Nanobody mutations against a Carnobacterium DUF1033 protein

The target is a DUF1033 domain-containing protein from Carnobacterium, and the site is a helix face with a neighbouring strand and loops.

Target sequence: MFQVIELQGEYEPWWFFDDWKEQISQIKTFEIFDEALIDYQKKFELLYNEFPSYQTKKQYLAAFWDDEQNEYCPECEDDIQLFHSVMLLKEYNVIE

Starting nanobody, 125 residues: QVQLVESGGGSVQAGGSLRLSCAASGRTSELDHMAWFRQAPGKERENVAVIFLTVGLTYYAESVKGRFTISRDNAKNTVYLQMNSLKPEDTAVYYCAAGESDVAYNRNKDDSDYWGQGTQVTVSS

A model of the two together, with the target as the first chain:
């Protein structure tokens, strides 16, 4: 099973901190990789068109942001960058 | 560490076609994307098309969408730009560019890691 996962939150998706699932806004599950890849590509393209900054990691991990779209973090007493991300995973694991 | 060499530029009448090539050599295994930029006289350099090598997505600037096609030949580490229905406003120096995985980019900036020397495309009325 393949998962295409959309996230948004305080950090890029590839860190997998203990609470990373709290950033998830949508999960779609596919039996067939090519169908999952098409869904991942569609989401990637939407984010690429909406946000000017991005970073990718091999394989199929991407974070997008706008330097002007920050959230205030009261605990930090500072603004933090908001990331909009998409991942394609296999059995909830990074694909190598 | 990566060298990019463009070829295929030249002169053509409006409505014609040209095909640009960009051969990548060196440590190409970490490349995330390759792209074409162009710079017309007196204007800032602008992104024309991008191909994401792992995800397989292509992107086009609105001004060239439907007329230009970016593609690749993985066996030769070569990326192509097929330019059809050319207009005088497409006249520019065209640059091949590339970026690596694990590096942050901003598409409103020409912040790619590697750049070719450029090839002139001239479209006459």

The target's helix presents Tyr40, Gln41, Phe44, Glu45, Tyr48 and Asn49. Pro52 leads into the strand, Ser53 to Thr56, followed by a loop carrying Lys57, Lys58 and Tyr60. The binder's CDR2 covers the helix, CDR3 runs along the strand, and CDR1 reaches Thr56 and Lys58.

All structures here are models, and every effect on binding is predicted from them rather than measured. Numbering is sequential along each chain, not an antibody scheme. Each trial mutates the best binder so far, which I call the template.

1. D102Q replaces a CDR3 aspartate that forms a salt bridge with target Lys57 and hydrogen bonds through its backbone to Gln55 and Thr56. The predicted outcome for binding is a steep decline. Gln102 keeps the backbone pairing with Thr56 and leans on target Tyr54, but loses Lys57 and Gln55. The negative charge probably matters beside this lysine-bearing loop.

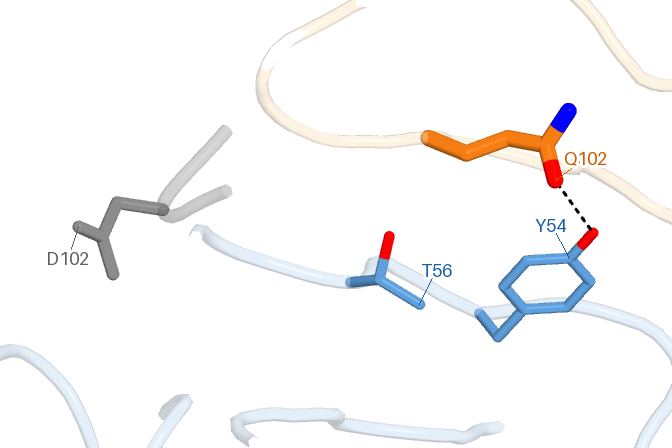
D102Q near target Tyr54 and Thr56, with the old binder overlaid on the new pose, the old side chain gray, the new one orange and target residues blue. Here and below, any dashes link polar atoms that lie close in one sampled model; a bond that most other predictions lack is treated as absent in the text.

2. G56S adds a side chain to a CDR2 glycine that only grazes target Gln41. The mutation leaves predicted affinity about the same, so the template stays. Ser56 is just as marginal a contact, while binder Val55 picks up target Tyr60 and binder Arg107 eases off Asn49. A small side chain seems to fit without offering much.

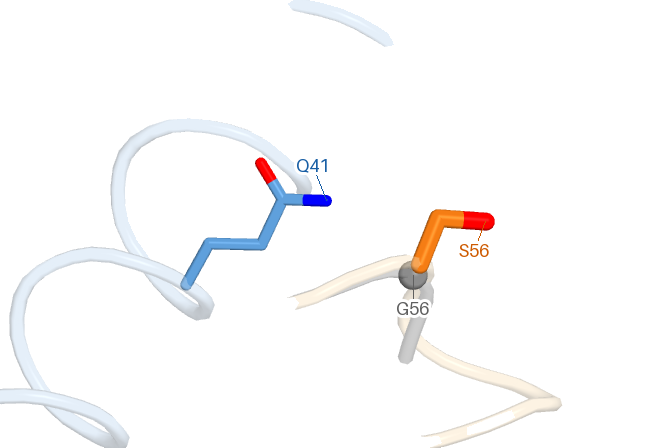
G56S beside target Gln41.

3. S112Y enlarges a CDR3 serine that has no lasting contact with the target. It yields a binder predicted to be tighter, which becomes the template. Tyr112 hydrogen bonds to target Tyr54, and binder His33 now both rests against that tyrosine and hydrogen bonds to it. The longer side chain apparently spans a gap that serine cannot, and may help settle His33.

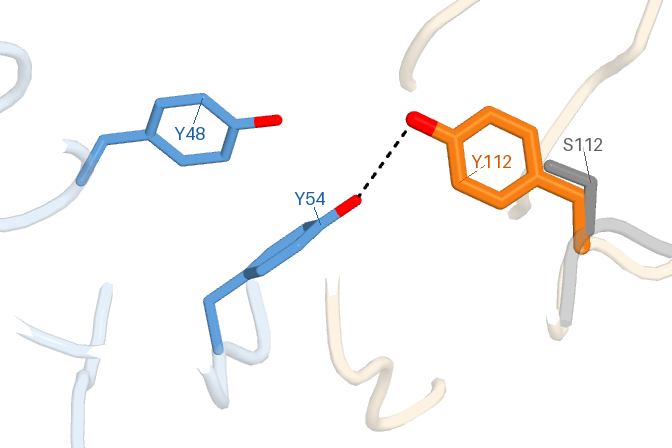
S112Y with target Tyr48 and Tyr54.

4. V55Y swaps out a CDR2 valine that sits against target Tyr40 and hydrogen bonds through its backbone to Gln41. Computationally, this variant binds far less favorably than the template. It cannot be placed reliably, so its contacts are unknown. I suspect the tyrosine ring is too large for the space beside the helix.

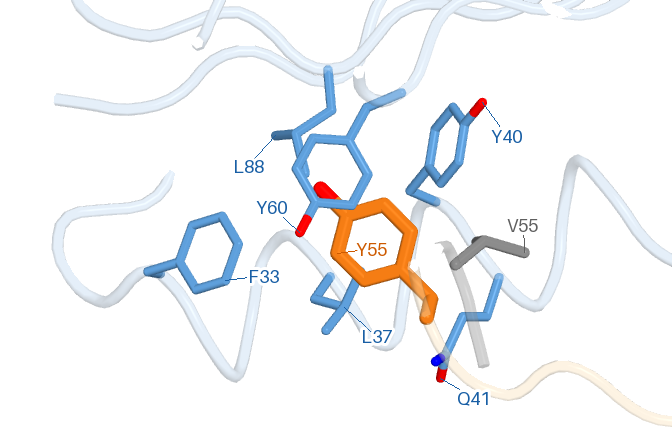
V55Y overlaid on the template's pose, among target residues including Leu37, Tyr40, Gln41 and Tyr60.

5. L57R/R107I alters two loops. In CDR2, Leu57 lies on target Phe44 and Glu45; in CDR3, Arg107 lies along target Tyr48, Asn49 and Pro52 and hydrogen bonds to their backbone. As I read the prediction, the pair is a large loss for binding. No dependable pose emerges. Arginine puts a charge against Phe44, and an isoleucine side chain cannot donate hydrogen bonds, so either could be responsible.

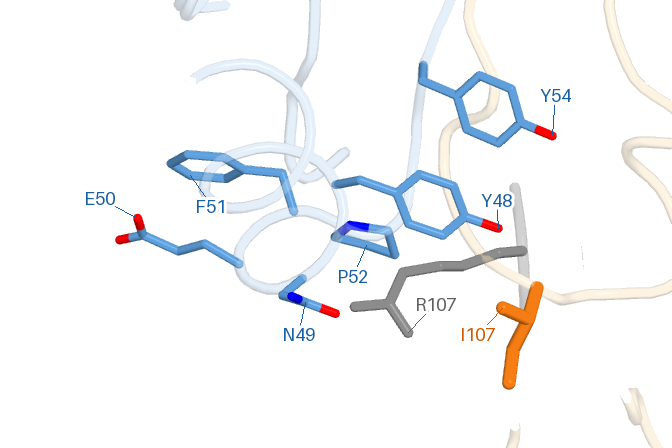
R107I overlaid on the template's pose, near target Tyr48, Asn49 and Pro52.

6. S101A removes a CDR3 hydroxyl that hydrogen bonds to the backbone of target Lys58. The computed outcome is essentially no change, and the template keeps serine. Ala101 nestles against target Lys57 and Lys58, while binder Val55 gains Phe44 and binder Asp32 loses its packing with Thr56. The new nonpolar contact may roughly repay the lost bond.

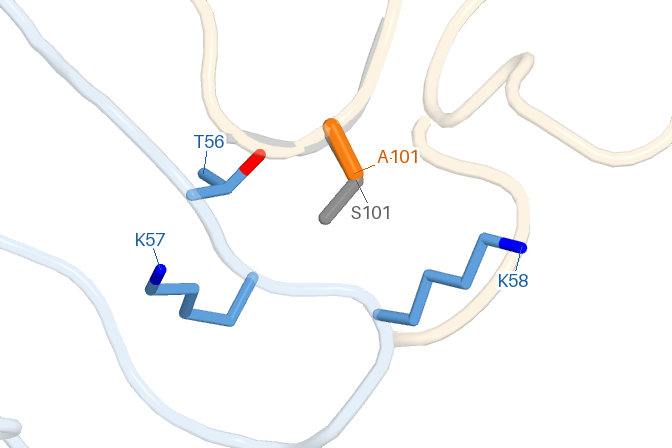
S101A with target Thr56, Lys57 and Lys58.

7. S29A trims a CDR1 serine that, in this template, just brushes target Lys58. The mutation spares predicted affinity without improving it, and is not kept. Ala29 hydrogen bonds to Lys58 through its backbone, which suggests that the hydroxyl is dispensable.

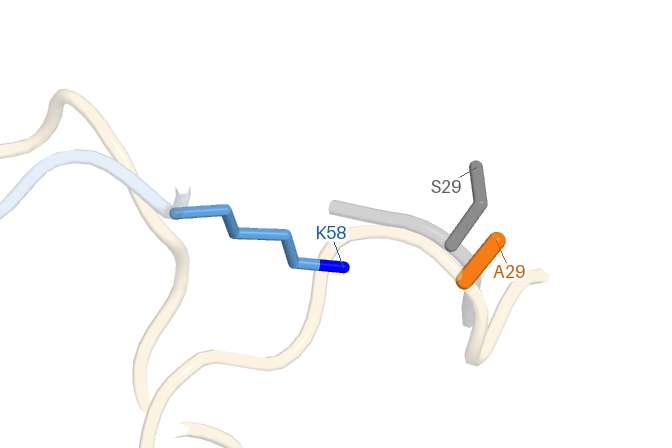
S29A beside target Lys58.

8. D32H/R107H replaces CDR1 Asp32, which touches and hydrogen bonds to target Thr56, and Arg107, which grips the backbone where the target helix ends. Together they yield a much looser binder in the prediction. His32 still touches Thr56 but loses the hydrogen bond. His107 bonds to the backbone of target Tyr48, Phe51 and Pro52 and meets Tyr54, but loses Asn49. Histidine may imitate arginine's reach and charge poorly, though the two mutations cannot be separated here.

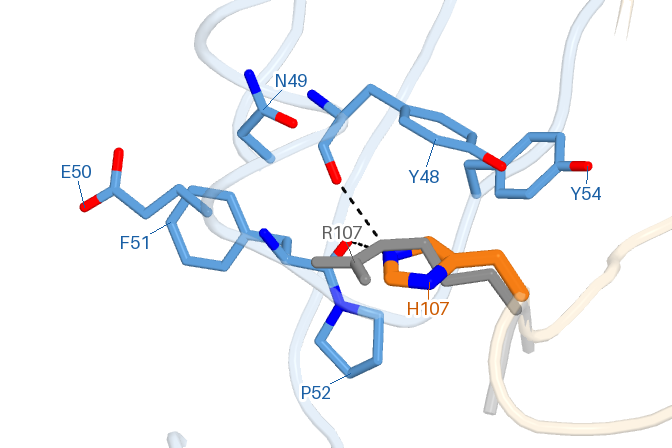
R107H with target Tyr48, Asn49, Phe51, Pro52 and Tyr54.

9. F52L removes a CDR2 ring seated among target Phe44, Tyr48 and Tyr54. In computed binding, the variant compares very unfavorably with the template. Its placement is too uncertain to read contacts from. Leucine is still hydrophobic, so this aromatic cluster probably needs the size and flat face of a ring.

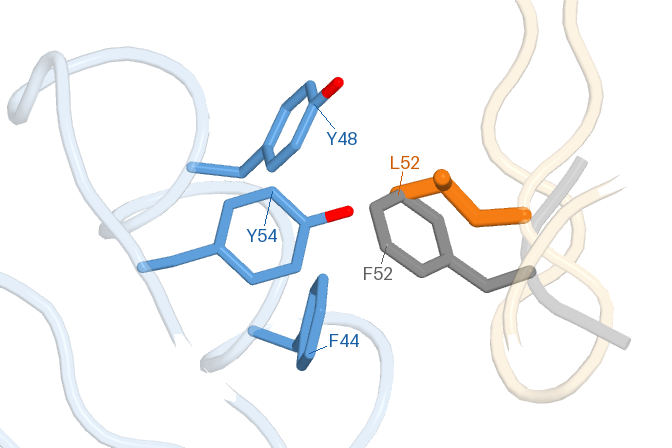
F52L with target Phe44, Tyr48 and Tyr54.

10. V55I/S101A lengthens the valine next to target Tyr40 and again removes the hydroxyl bonded to target Lys58. I read this as a predicted gain for binding, and both mutations join the template. Ile55 contacts target Tyr40, Phe44 and Tyr60 and keeps the backbone bond to Gln41, while Ala101 rests on Lys57 and Lys58. Neighbours adjust too: binder Leu57 gains Gln41, binder Tyr59 gains Glu45, binder Thr54 moves from Tyr60 to Lys58, and binder Phe52 loses Tyr54. Since S101A alone is neutral, the likely source is isoleucine filling the aromatic pocket better, at least alongside Ala101.

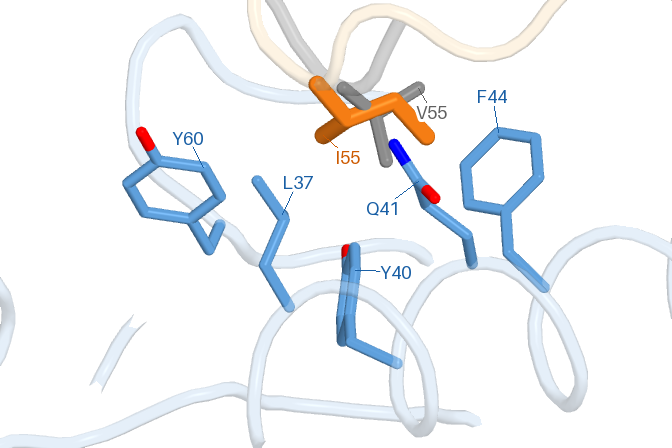
V55I among target Leu37, Tyr40, Gln41, Phe44 and Tyr60.

11. G56Y/N106Y puts tyrosines in place of Gly56, which skims target Gln41, and CDR3 Asn106, which touches target Pro52 and hydrogen bonds to Ser53. The expected outcome for binding is a sharp decline. The model settles on no trustworthy arrangement. Either ring could crowd the interface, and the Ser53 bond may be lost.

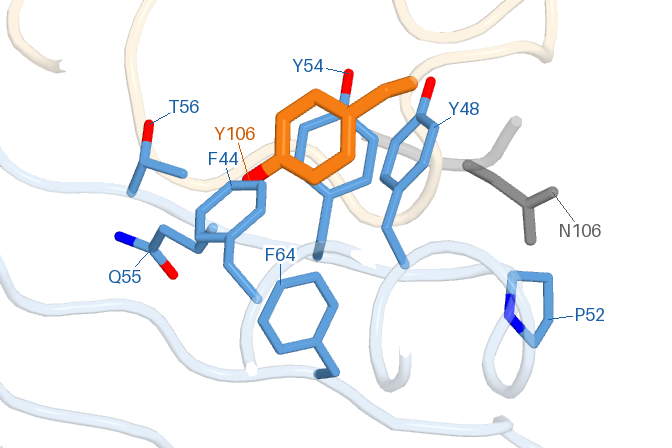
N106Y overlaid on the template's pose, with target residues including Pro52, Tyr54 and Gln55.

12. V103T/Y105G changes two CDR3 residues: Val103 lightly touches target Tyr54 and Gln55, while Tyr105 lies against Tyr54 and pairs with its backbone. The mutations severely compromise predicted affinity. Thr103 stays peripheral, and Gly105 keeps the backbone bond but loses the ring contact. Binder His33 also stops packing against Tyr54. Uncovering that tyrosine and making the loop more flexible is a plausible cause, though V103T may contribute.

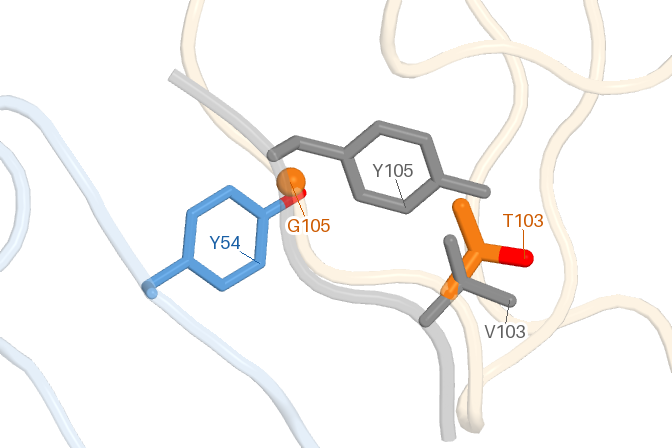
V103T/Y105G with target Tyr54.

13. I55L moves the branch point of the side chain lodged among target Tyr40, Phe44 and Tyr60. It yields a looser binder in the model. Leu55 has the same partners, so its own contacts do not explain the drop. Elsewhere some contacts form, but binder Thr54 loses Lys58, binder Leu57 loses Glu45 and binder Tyr59 loses a hydrogen bond to Asn49. Leucine's shape may seat CDR2 differently.

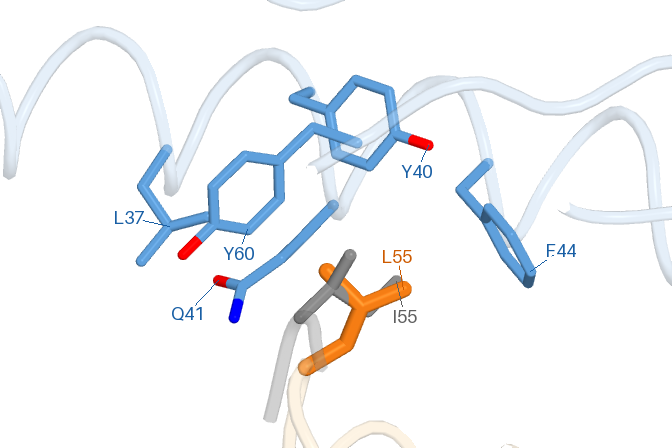
I55L among target Leu37, Tyr40, Gln41, Phe44 and Tyr60.

14. D32A/N106Y replaces the binder side chains that hydrogen bond to target Thr56 and Ser53, respectively. Computationally, the variant binds much less favorably than the template. There is no reliable pose to inspect. Each position has now featured in two poor pairs, which hints that these small polar residues matter without isolating either.

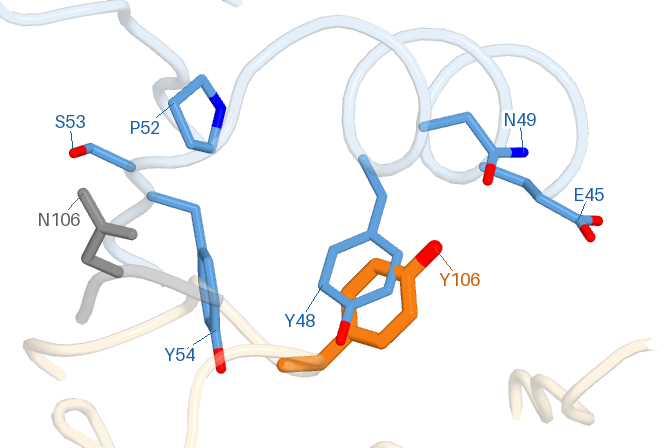
N106Y overlaid on the template's pose, near target Pro52, Ser53 and Tyr54.

15. F52V shrinks the CDR2 phenylalanine, which now rests on target Phe44 and Tyr48. The way I see it, this is a major predicted loss for binding. The binding geometry is again uncertain. As with leucine, a smaller aliphatic group probably cannot cover the target's rings.

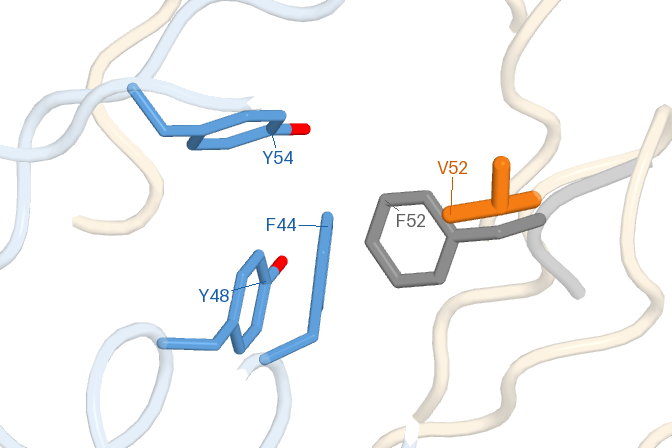
F52V with target Phe44, Tyr48 and Tyr54.

16. D102P replaces the aspartate that pairs with the backbone of target Thr56 and the charge of Lys57. The predicted outcome for binding is a large decline. No convincing complex forms in the model. Like glutamine, proline lacks the charge, and it also lacks a backbone NH, so it may disrupt the strand pairing as well.

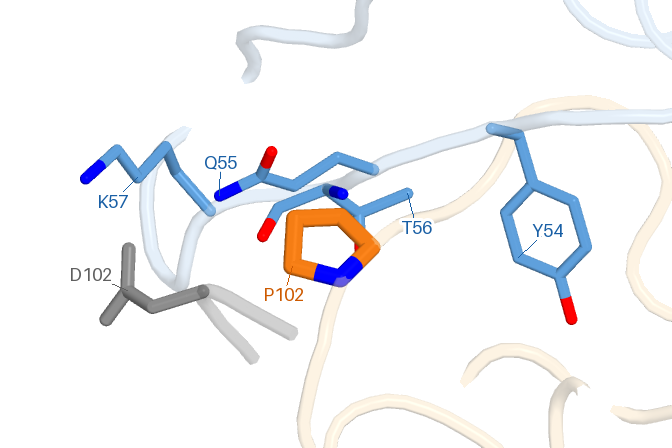
D102P overlaid on the template's pose, beside target Tyr54, Gln55, Thr56 and Lys57.

The best design is the template from trial 10, V55I/S101A/S112Y. It is predicted to bind far better than the starting nanobody, and its interface is modelled with confidence.

Final sequence: QVQLVESGGGSVQAGGSLRLSCAASGRTSELDHMAWFRQAPGKERENVAVIFLTIGLTYYAESVKGRFTISRDNAKNTVYLQMNSLKPEDTAVYYCAAGEADVAYNRNKDDYDYWGQGTQVTVSS

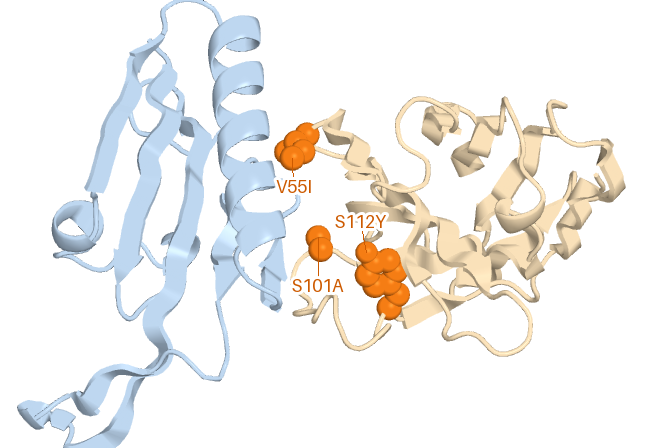
The final complex, with the target pale blue, the binder pale orange and the V55I/S101A/S112Y side chains as orange spheres.

On the target's helix, the predictions favor closely fitted hydrophobic groups from CDR2: an aromatic ring at binder position 52 and isoleucine at 55, with Leu57 and Tyr59 alongside. Along the strand, they favor CDR3 backbone pairing and an aspartate at 102 facing target Lys57. They also reward surrounding target Tyr54, with a tyrosine at binder position 112 joining His33 and Tyr105.

The predictions argue against smaller aliphatic residues at binder position 52, tyrosine or leucine at 55, and losing the charge at 102. I would also keep binder Asp32, Leu57, Tyr105, Asn106 and Arg107, although that evidence comes only from paired mutations. Binder positions 29, 56 and 101 tolerate the small side chains tried there, with little predicted effect on their own.